The target was an AMP-binding protein from a Gammaproteobacteria bacterium.

Target sequence: MTIATASKAAETPEETALADERGGIPWSYLGSILNRATNALLNAGLDPGQRIAVFAENSAETVMGHLAGILAGISTVPVNFHLTAAELQYILEDSEAGLLMVGPETIEVGLEAARAANIPLVECSSGVENLA

Starting minibinder: DNYIRKIEFEVEFDGKTYDVEIYRYESGRVRILAYDEDGNEVLDYDTDALKDVKSERSLKLFASALLPLILENN

Predicted structure:
Amino acid sequence: MTIATASKAAETPEETALADERGGIPWSYLGSILNRATNALLNAGLDPGQRIAVFAENSAETVMGHLAGILAGISTVPVNFHLTAAELQYILEDSEAGLLMVGPETIEVGLEAARAANIPLVECSSGVENLA
Amino acid sequence: DNYIRKIEFEVEFDGKTYDVEIYRYESGRVRILAYDEDGNEVLDYDTDALKDVKSERSLKLFASALLPLILENN
Repeated sequence: MTIATASKAAETPEETALADERGGIPWSYLGSILNRATNALLNAGLDPGQRIAVFAENSAETVMGHLAGILAGISTVPVNFHLTAAELQYILEDSEAGLLMVGPETIEVGLEAARAANIPLVECSSGVENLA
Repeated sequence: DNYIRKIEFEVEFDGKTYDVEIYRYESGRVRILAYDEDGNEVLDYDTDALKDVKSERSLKLFASALLPLILENN
């Protein structure tokens, strides 16, 4: 169950949330993506104080990961997408991350690091990169 | 810490138009400001989480999605 963004998306579903020379993204579409991401975070069973690491190459997926953290009330840690699995594991353990969010380009490295750090992993697909 | 880029655009939400400004600083820090139709500041958000986000479109997406969250909580 999503919180604020889903509610507003239901009220103005066809109104454009972002428009530029490449087209528009309606609130209904943005809300559905954020709802999936936020619900994944809320269902992850994080302990109080644990953070979410966002490890994505695609800029849209990166911002969606951080937005989902804001919506879920969970602190996020940005992670350089060029890191190796060992470097990522260190950051996951040092930051006390309880969940790793990845994109399609980073999932293989992310899986290795998340397994080593013994935390769950979620793949975030924004669906908006085609309009970027 | 001086800004090196400023992005300005409008967001329509709930029948109202907001003027949004996004600042990128030399440190990589991002600050987002928004103003309602009367010129009142309704959002001032500052974050280090977007240092690696270079896409203007993705920064705009972040700001656009963030605005309703703040408006509903105020």

All structures and binding effects here were computed, not measured.

Round 1 combined the binder swaps E12->Y, D52->Q and L61->M, after which the complex was predicted to be far less stable. Binder L61 had sat among target L18, L30, V63 and M64, E12 had made a backbone hydrogen bond to target W27, and D52 had only grazed target N80. The variant could not be placed reliably, so there were no new contacts to show which swap did the damage.

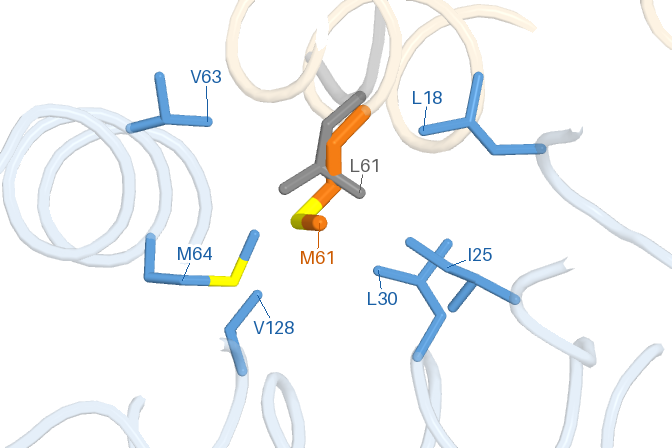
L61->M, with the old side chain in gray, the new one in orange, and target residues including L18, L30, V63 and M64 in blue. Only one of the repeated predictions is pictured each time, with dashes for its possible hydrogen bonds; some don't hold up in repeat predictions, and the text doesn't count them.

Round 2 tried D48->Q, A49->Y and K54->G, and predicted affinity was badly compromised. In this binder loop, A49 had rested against target H66 and P78, while D48 and K54 hardly reached the target. No dependable binding mode emerged. Tyrosine may have been too bulky, or glycine may have loosened the loop, but neither was tested alone.

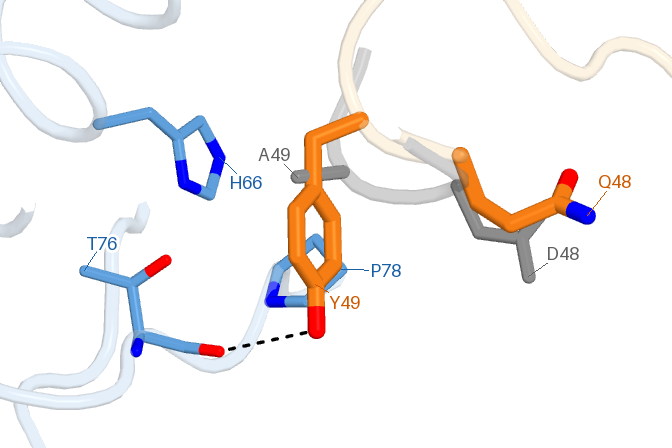
A49->Y and D48->Q beside target H66, T76 and P78.

Round 3 made K60->V, and set against the running best, still the starting design, the variant was modelled as a far weaker binder. K60, on the binder's helix, had lain against target L18, and with valine the binder's position became uncertain. A short, beta-branched residue may lack the reach of lysine's aliphatic stem, and it also suits a helix less well.

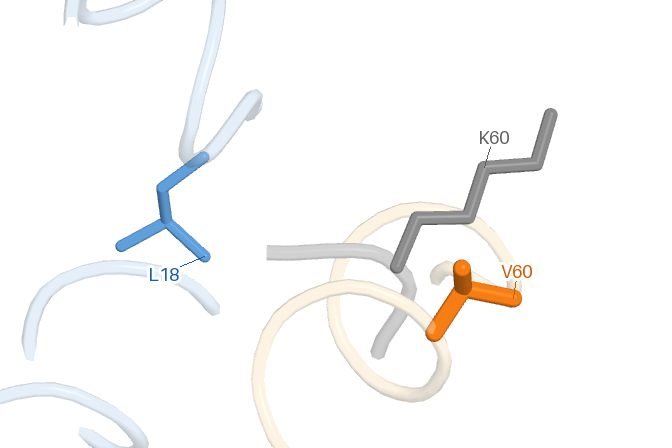
K60->V next to target L18.

Round 4 brought D14->E, R57->H and K60->T: a large predicted impairment. Binder R57 had formed a salt bridge with target D20 and a hydrogen bond to the backbone of target L131. Both R57 and K60 had touched target L18, and D14 had shared a backbone hydrogen bond with target E15. With no trustworthy structure for this complex, the blame could not be apportioned.

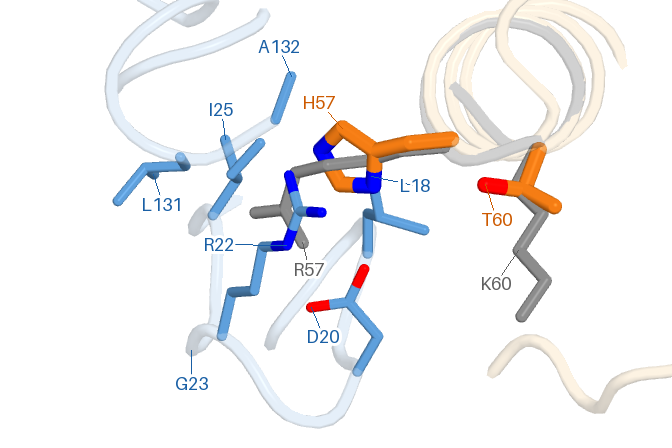
R57->H and K60->T, overlaid on the earlier design's pose, near target L18, D20 and L131.

Round 5 changed A49->L, and the computed complex came out more stable. Leucine kept alanine's contacts with target H66 and P78, although the backbone hydrogen bond to H66 was no longer seen. The larger nonpolar side chain probably filled the space against those two rings more completely. This variant became the running best.

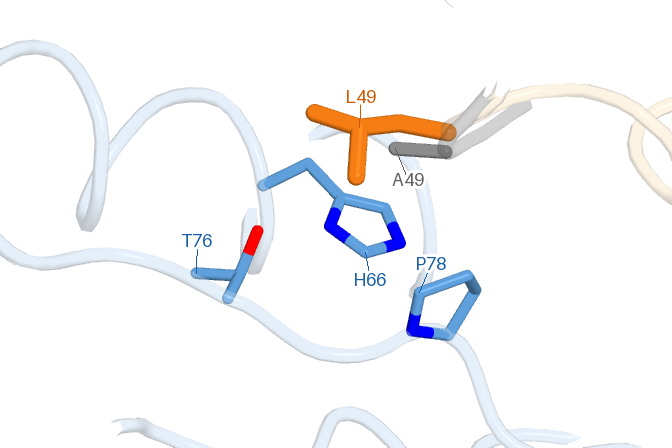
A49->L with target H66, T76 and P78.

Round 6 grouped L49->A, D52->G and L69->V, and expected affinity fell sharply. These swaps trimmed binder side chains facing target H66 and P78, N80, and L71 respectively, and left no credible placement. The starting design had bound in the predictions with A49, so the reversal alone seems an incomplete explanation.

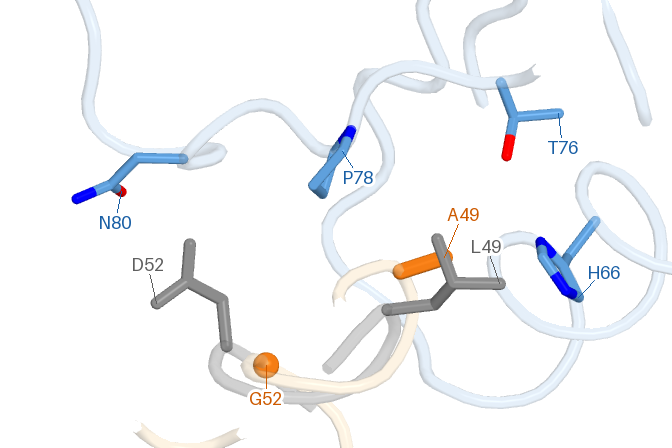
L49->A and D52->G near target H66, P78 and N80.

Round 7 tested L49->A, S58->E and P68->M, giving a much weaker predicted binder than the running best. Binder S58 had nestled against target S59 and hydrogen-bonded to the backbone of target A60, while P68 had leaned on target W27. Glutamate might not fit where a small serine did, but the variant's contacts could not be determined, and the leucine at 49 was gone as well.

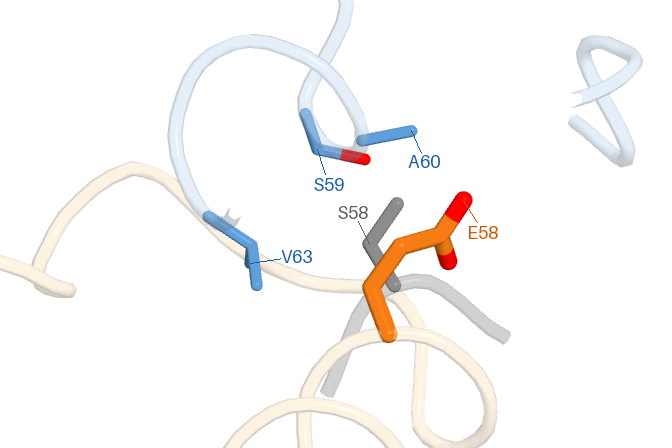
S58->E beside target S59, A60 and V63.

Round 8 was F9->P: a probable impairment, by the calculation. F9, in the binder's first strand, had just brushed target L18, and proline made no consistent target contact. With so little direct contact at stake, the likelier cost was to the strand itself, since proline lacks the amide hydrogen used in sheet pairing.

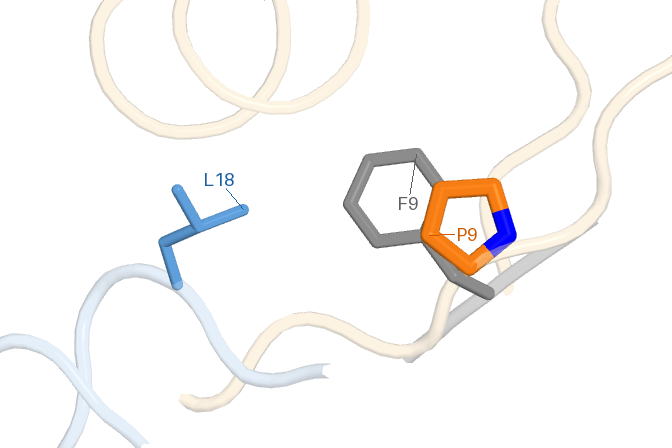
F9->P and target L18.

Round 9 introduced R57->Y, S64->V and L69->W, and the modelled complex gained stability. Y57 lay against target L18 and D20. It gave up arginine's salt bridge and hydrogen bond, but also removed a positive charge that had sat near target R22. V64 traded serine's hydrogen bond to the target A17 backbone for nonpolar contact with target A17 and W27. W69 kept target L71 and extended to S7 and I70.

Broader hydrophobic coverage plausibly outweighed the lost polar bonds, though no single swap can take the credit. All three joined L49 in the running best.

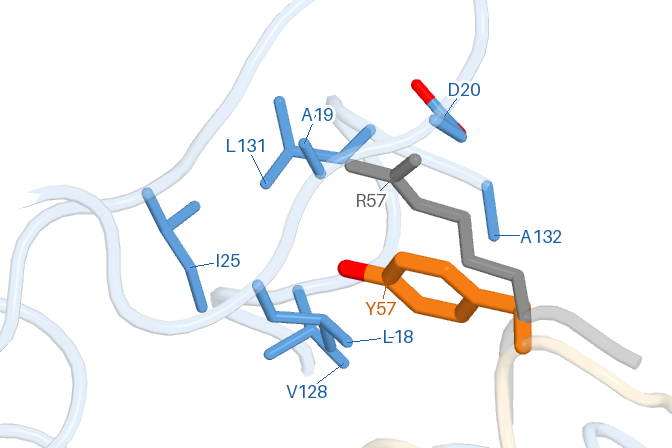
R57->Y among target L18, D20, I25 and L131.

Round 10 applied K60->R, L61->M and E72->D, which severely compromised predicted affinity. K60 had contacted target L18, L61 had fitted between target L18, A60, V63 and M64, and E72 had touched target K8. Each swap was chemically conservative, yet together they left no reliable bound arrangement. L61->M had also featured in round 1, making it a suspect, though it was never isolated.

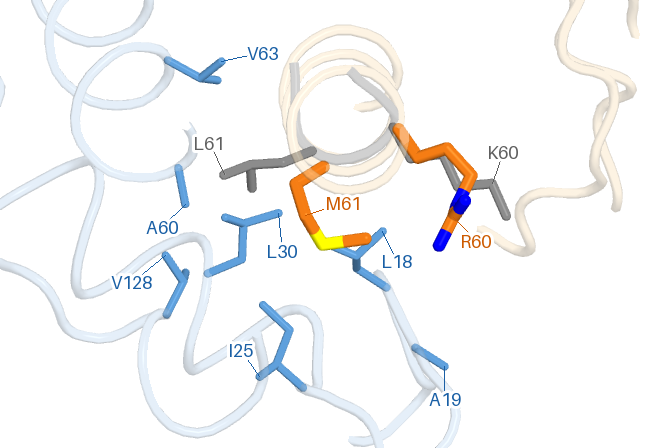
L61->M and K60->R, overlaid on the earlier design's pose, with target L18, L30, A60 and V63.

Round 11 used Y57->W, V64->I and A65->L, and the variant was computed to bind more weakly than the running best. W57 added target I25, V128 and a hydrogen bond to the target A19 backbone. L65 reached beyond target L67 to L30, L34 and M64, while I64 exchanged target W27 for L18. Losing that W27 contact may have mattered, but the mostly richer contacts did not explain the decline.

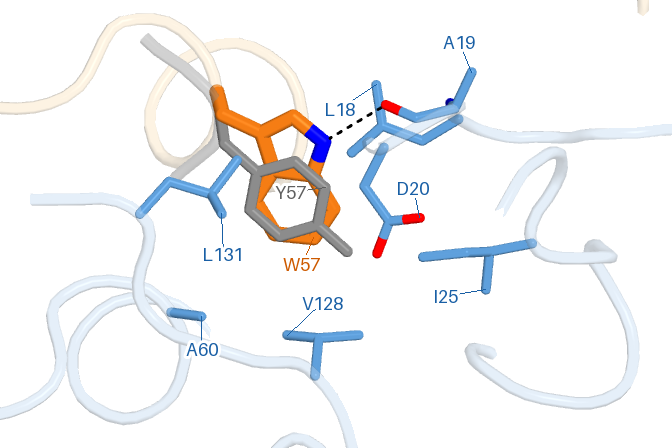
Y57->W with target L18, A19, D20, I25 and V128.

Round 12 put in G15->R, A65->L and P68->K: a large expected setback. L65 spread onto target L30 and M64, and R15 only skimmed target K8. K68 kept target W27 but lost proline's contact with target K8. Along the binder's strand, E12 lost its backbone hydrogen bond to target W27, and F13 came away from target K8. Loosening this edge may have cost more than the new contacts returned.

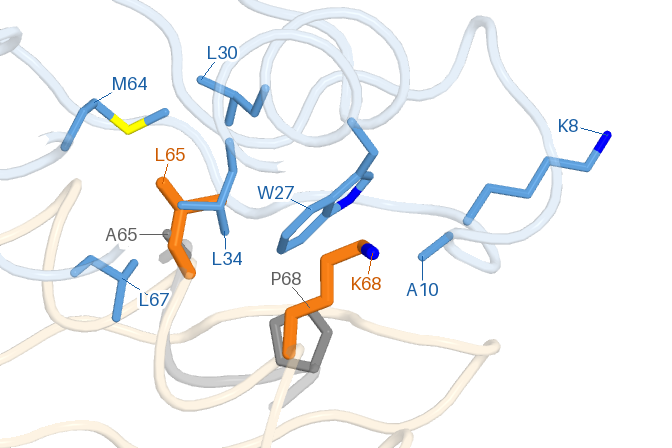
A65->L and P68->K near target K8, W27, L30, M64 and L67.

Round 13 made the single swap L61->N, after which the predicted complex was much less stable. Leucine had occupied the hydrophobic patch formed by target L18, A60, V63 and M64, and the asparagine variant found no convincing placement. Burying a polar amide among those side chains would presumably strip away its water without supplying replacement hydrogen bonds.

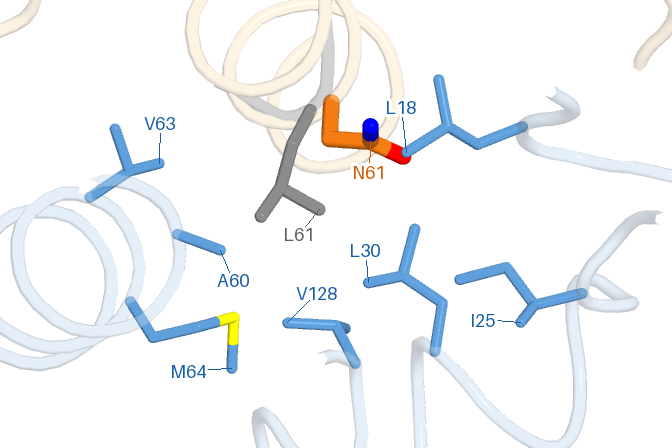
L61->N, overlaid on the earlier design's pose, among target L18, A60, V63 and M64.

Round 14 tried L61->V, and modelled affinity dropped steeply. Valine made only glancing contacts around the patch leucine had filled. The binder shifted, and its V11 side chain and E12 backbone both lost hold of target W27. Being nonpolar was apparently not enough here without leucine's length and shape.

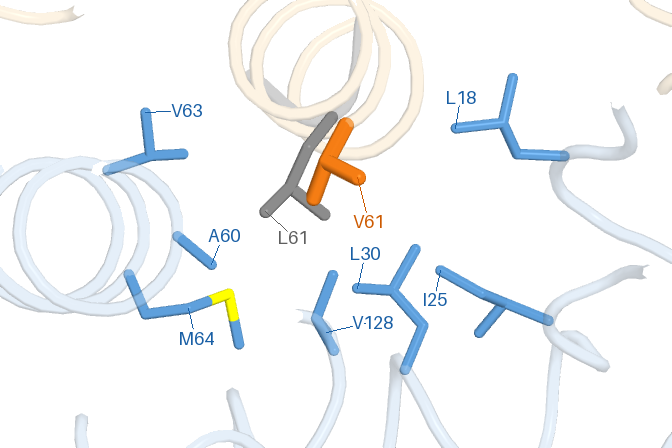
L61->V surrounded by target L18, I25, L30, V63 and M64.

Round 15 tested V53->Y, which was predicted to bind far more weakly than the running best. Tyrosine retained valine's contacts with target T62 and V63 and added target N58, S59 and H66. Meanwhile, binder S58 no longer rested on target S59. The ring may have crowded out its neighbor, although the contacts alone hardly accounted for so large a loss.

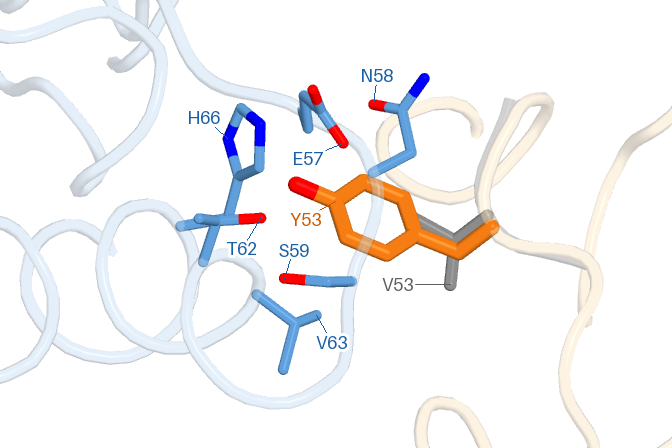
V53->Y beside target N58, S59, T62, V63 and H66.

Round 16 combined Y57->W, A65->I and P68->Y: a severe impairment in the prediction. W57 covered more surface and hydrogen-bonded to target D20, I65 added target L34, and Y68 kept target W27 but not K8. The binder also moved, losing the links from V11 and E12 to target W27 and from F13 to target K8. Extra bulk along the helix may have levered the strand away.

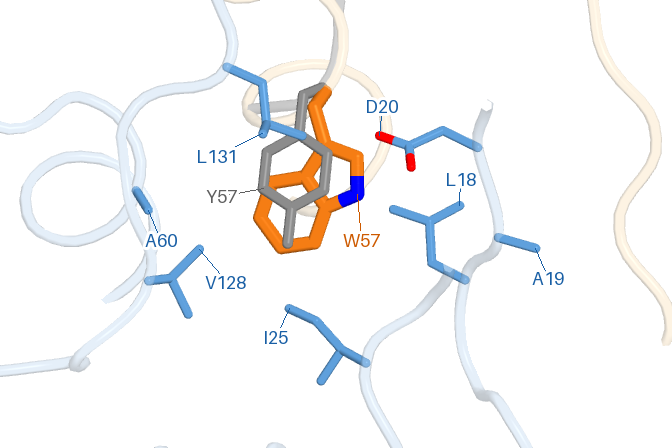
Y57->W near target L18, D20, I25, V128 and L131.

The overall best was the round 9 design, carrying A49->L, R57->Y, S64->V and L69->W. It was predicted to bind far better than the start, with a confidently modelled interface.

Final sequence: DNYIRKIEFEVEFDGKTYDVEIYRYESGRVRILAYDEDGNEVLDYDTDLLKDVKSEYSLKLFAVALLPWILENN

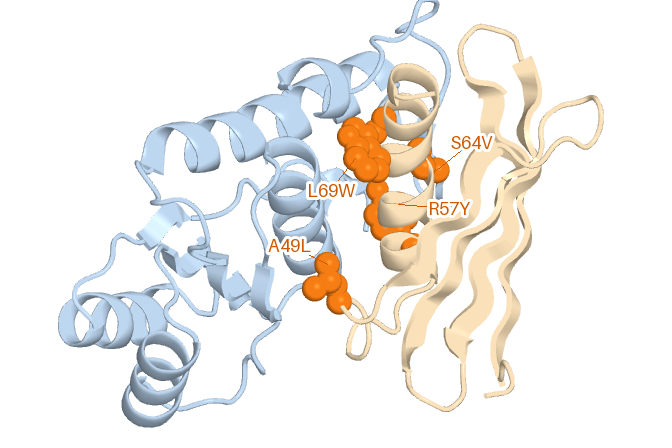
The whole final complex, with the target in pale blue, the binder in pale orange, and side chains that differ from the start as orange spheres.

For this target, the predictions favored a largely hydrophobic helix face centered on leucine at binder position 61, against target L18, A60, V63 and M64, with F62 alongside on target V63, L67 and I70. They favored Y57, V64 and W69 as a set, lysine over valine at 60, and medium-sized aliphatic residues in the loop, namely leucine at 49 and valine at 53. The best design also kept a small hydrogen-bonding serine at 58, and held binder residues 11 to 14 against target W27 and the target loop from K8 to E15.

The predictions disfavored a shorter or polar residue at 61, tyrosine at 53 and proline at 9. Every variant that enlarged A65 or replaced P68 also fared worse, though always in company with other swaps. Added contacts did not pay off in any variant where the binder's strand lost its backbone hydrogen bond to target W27.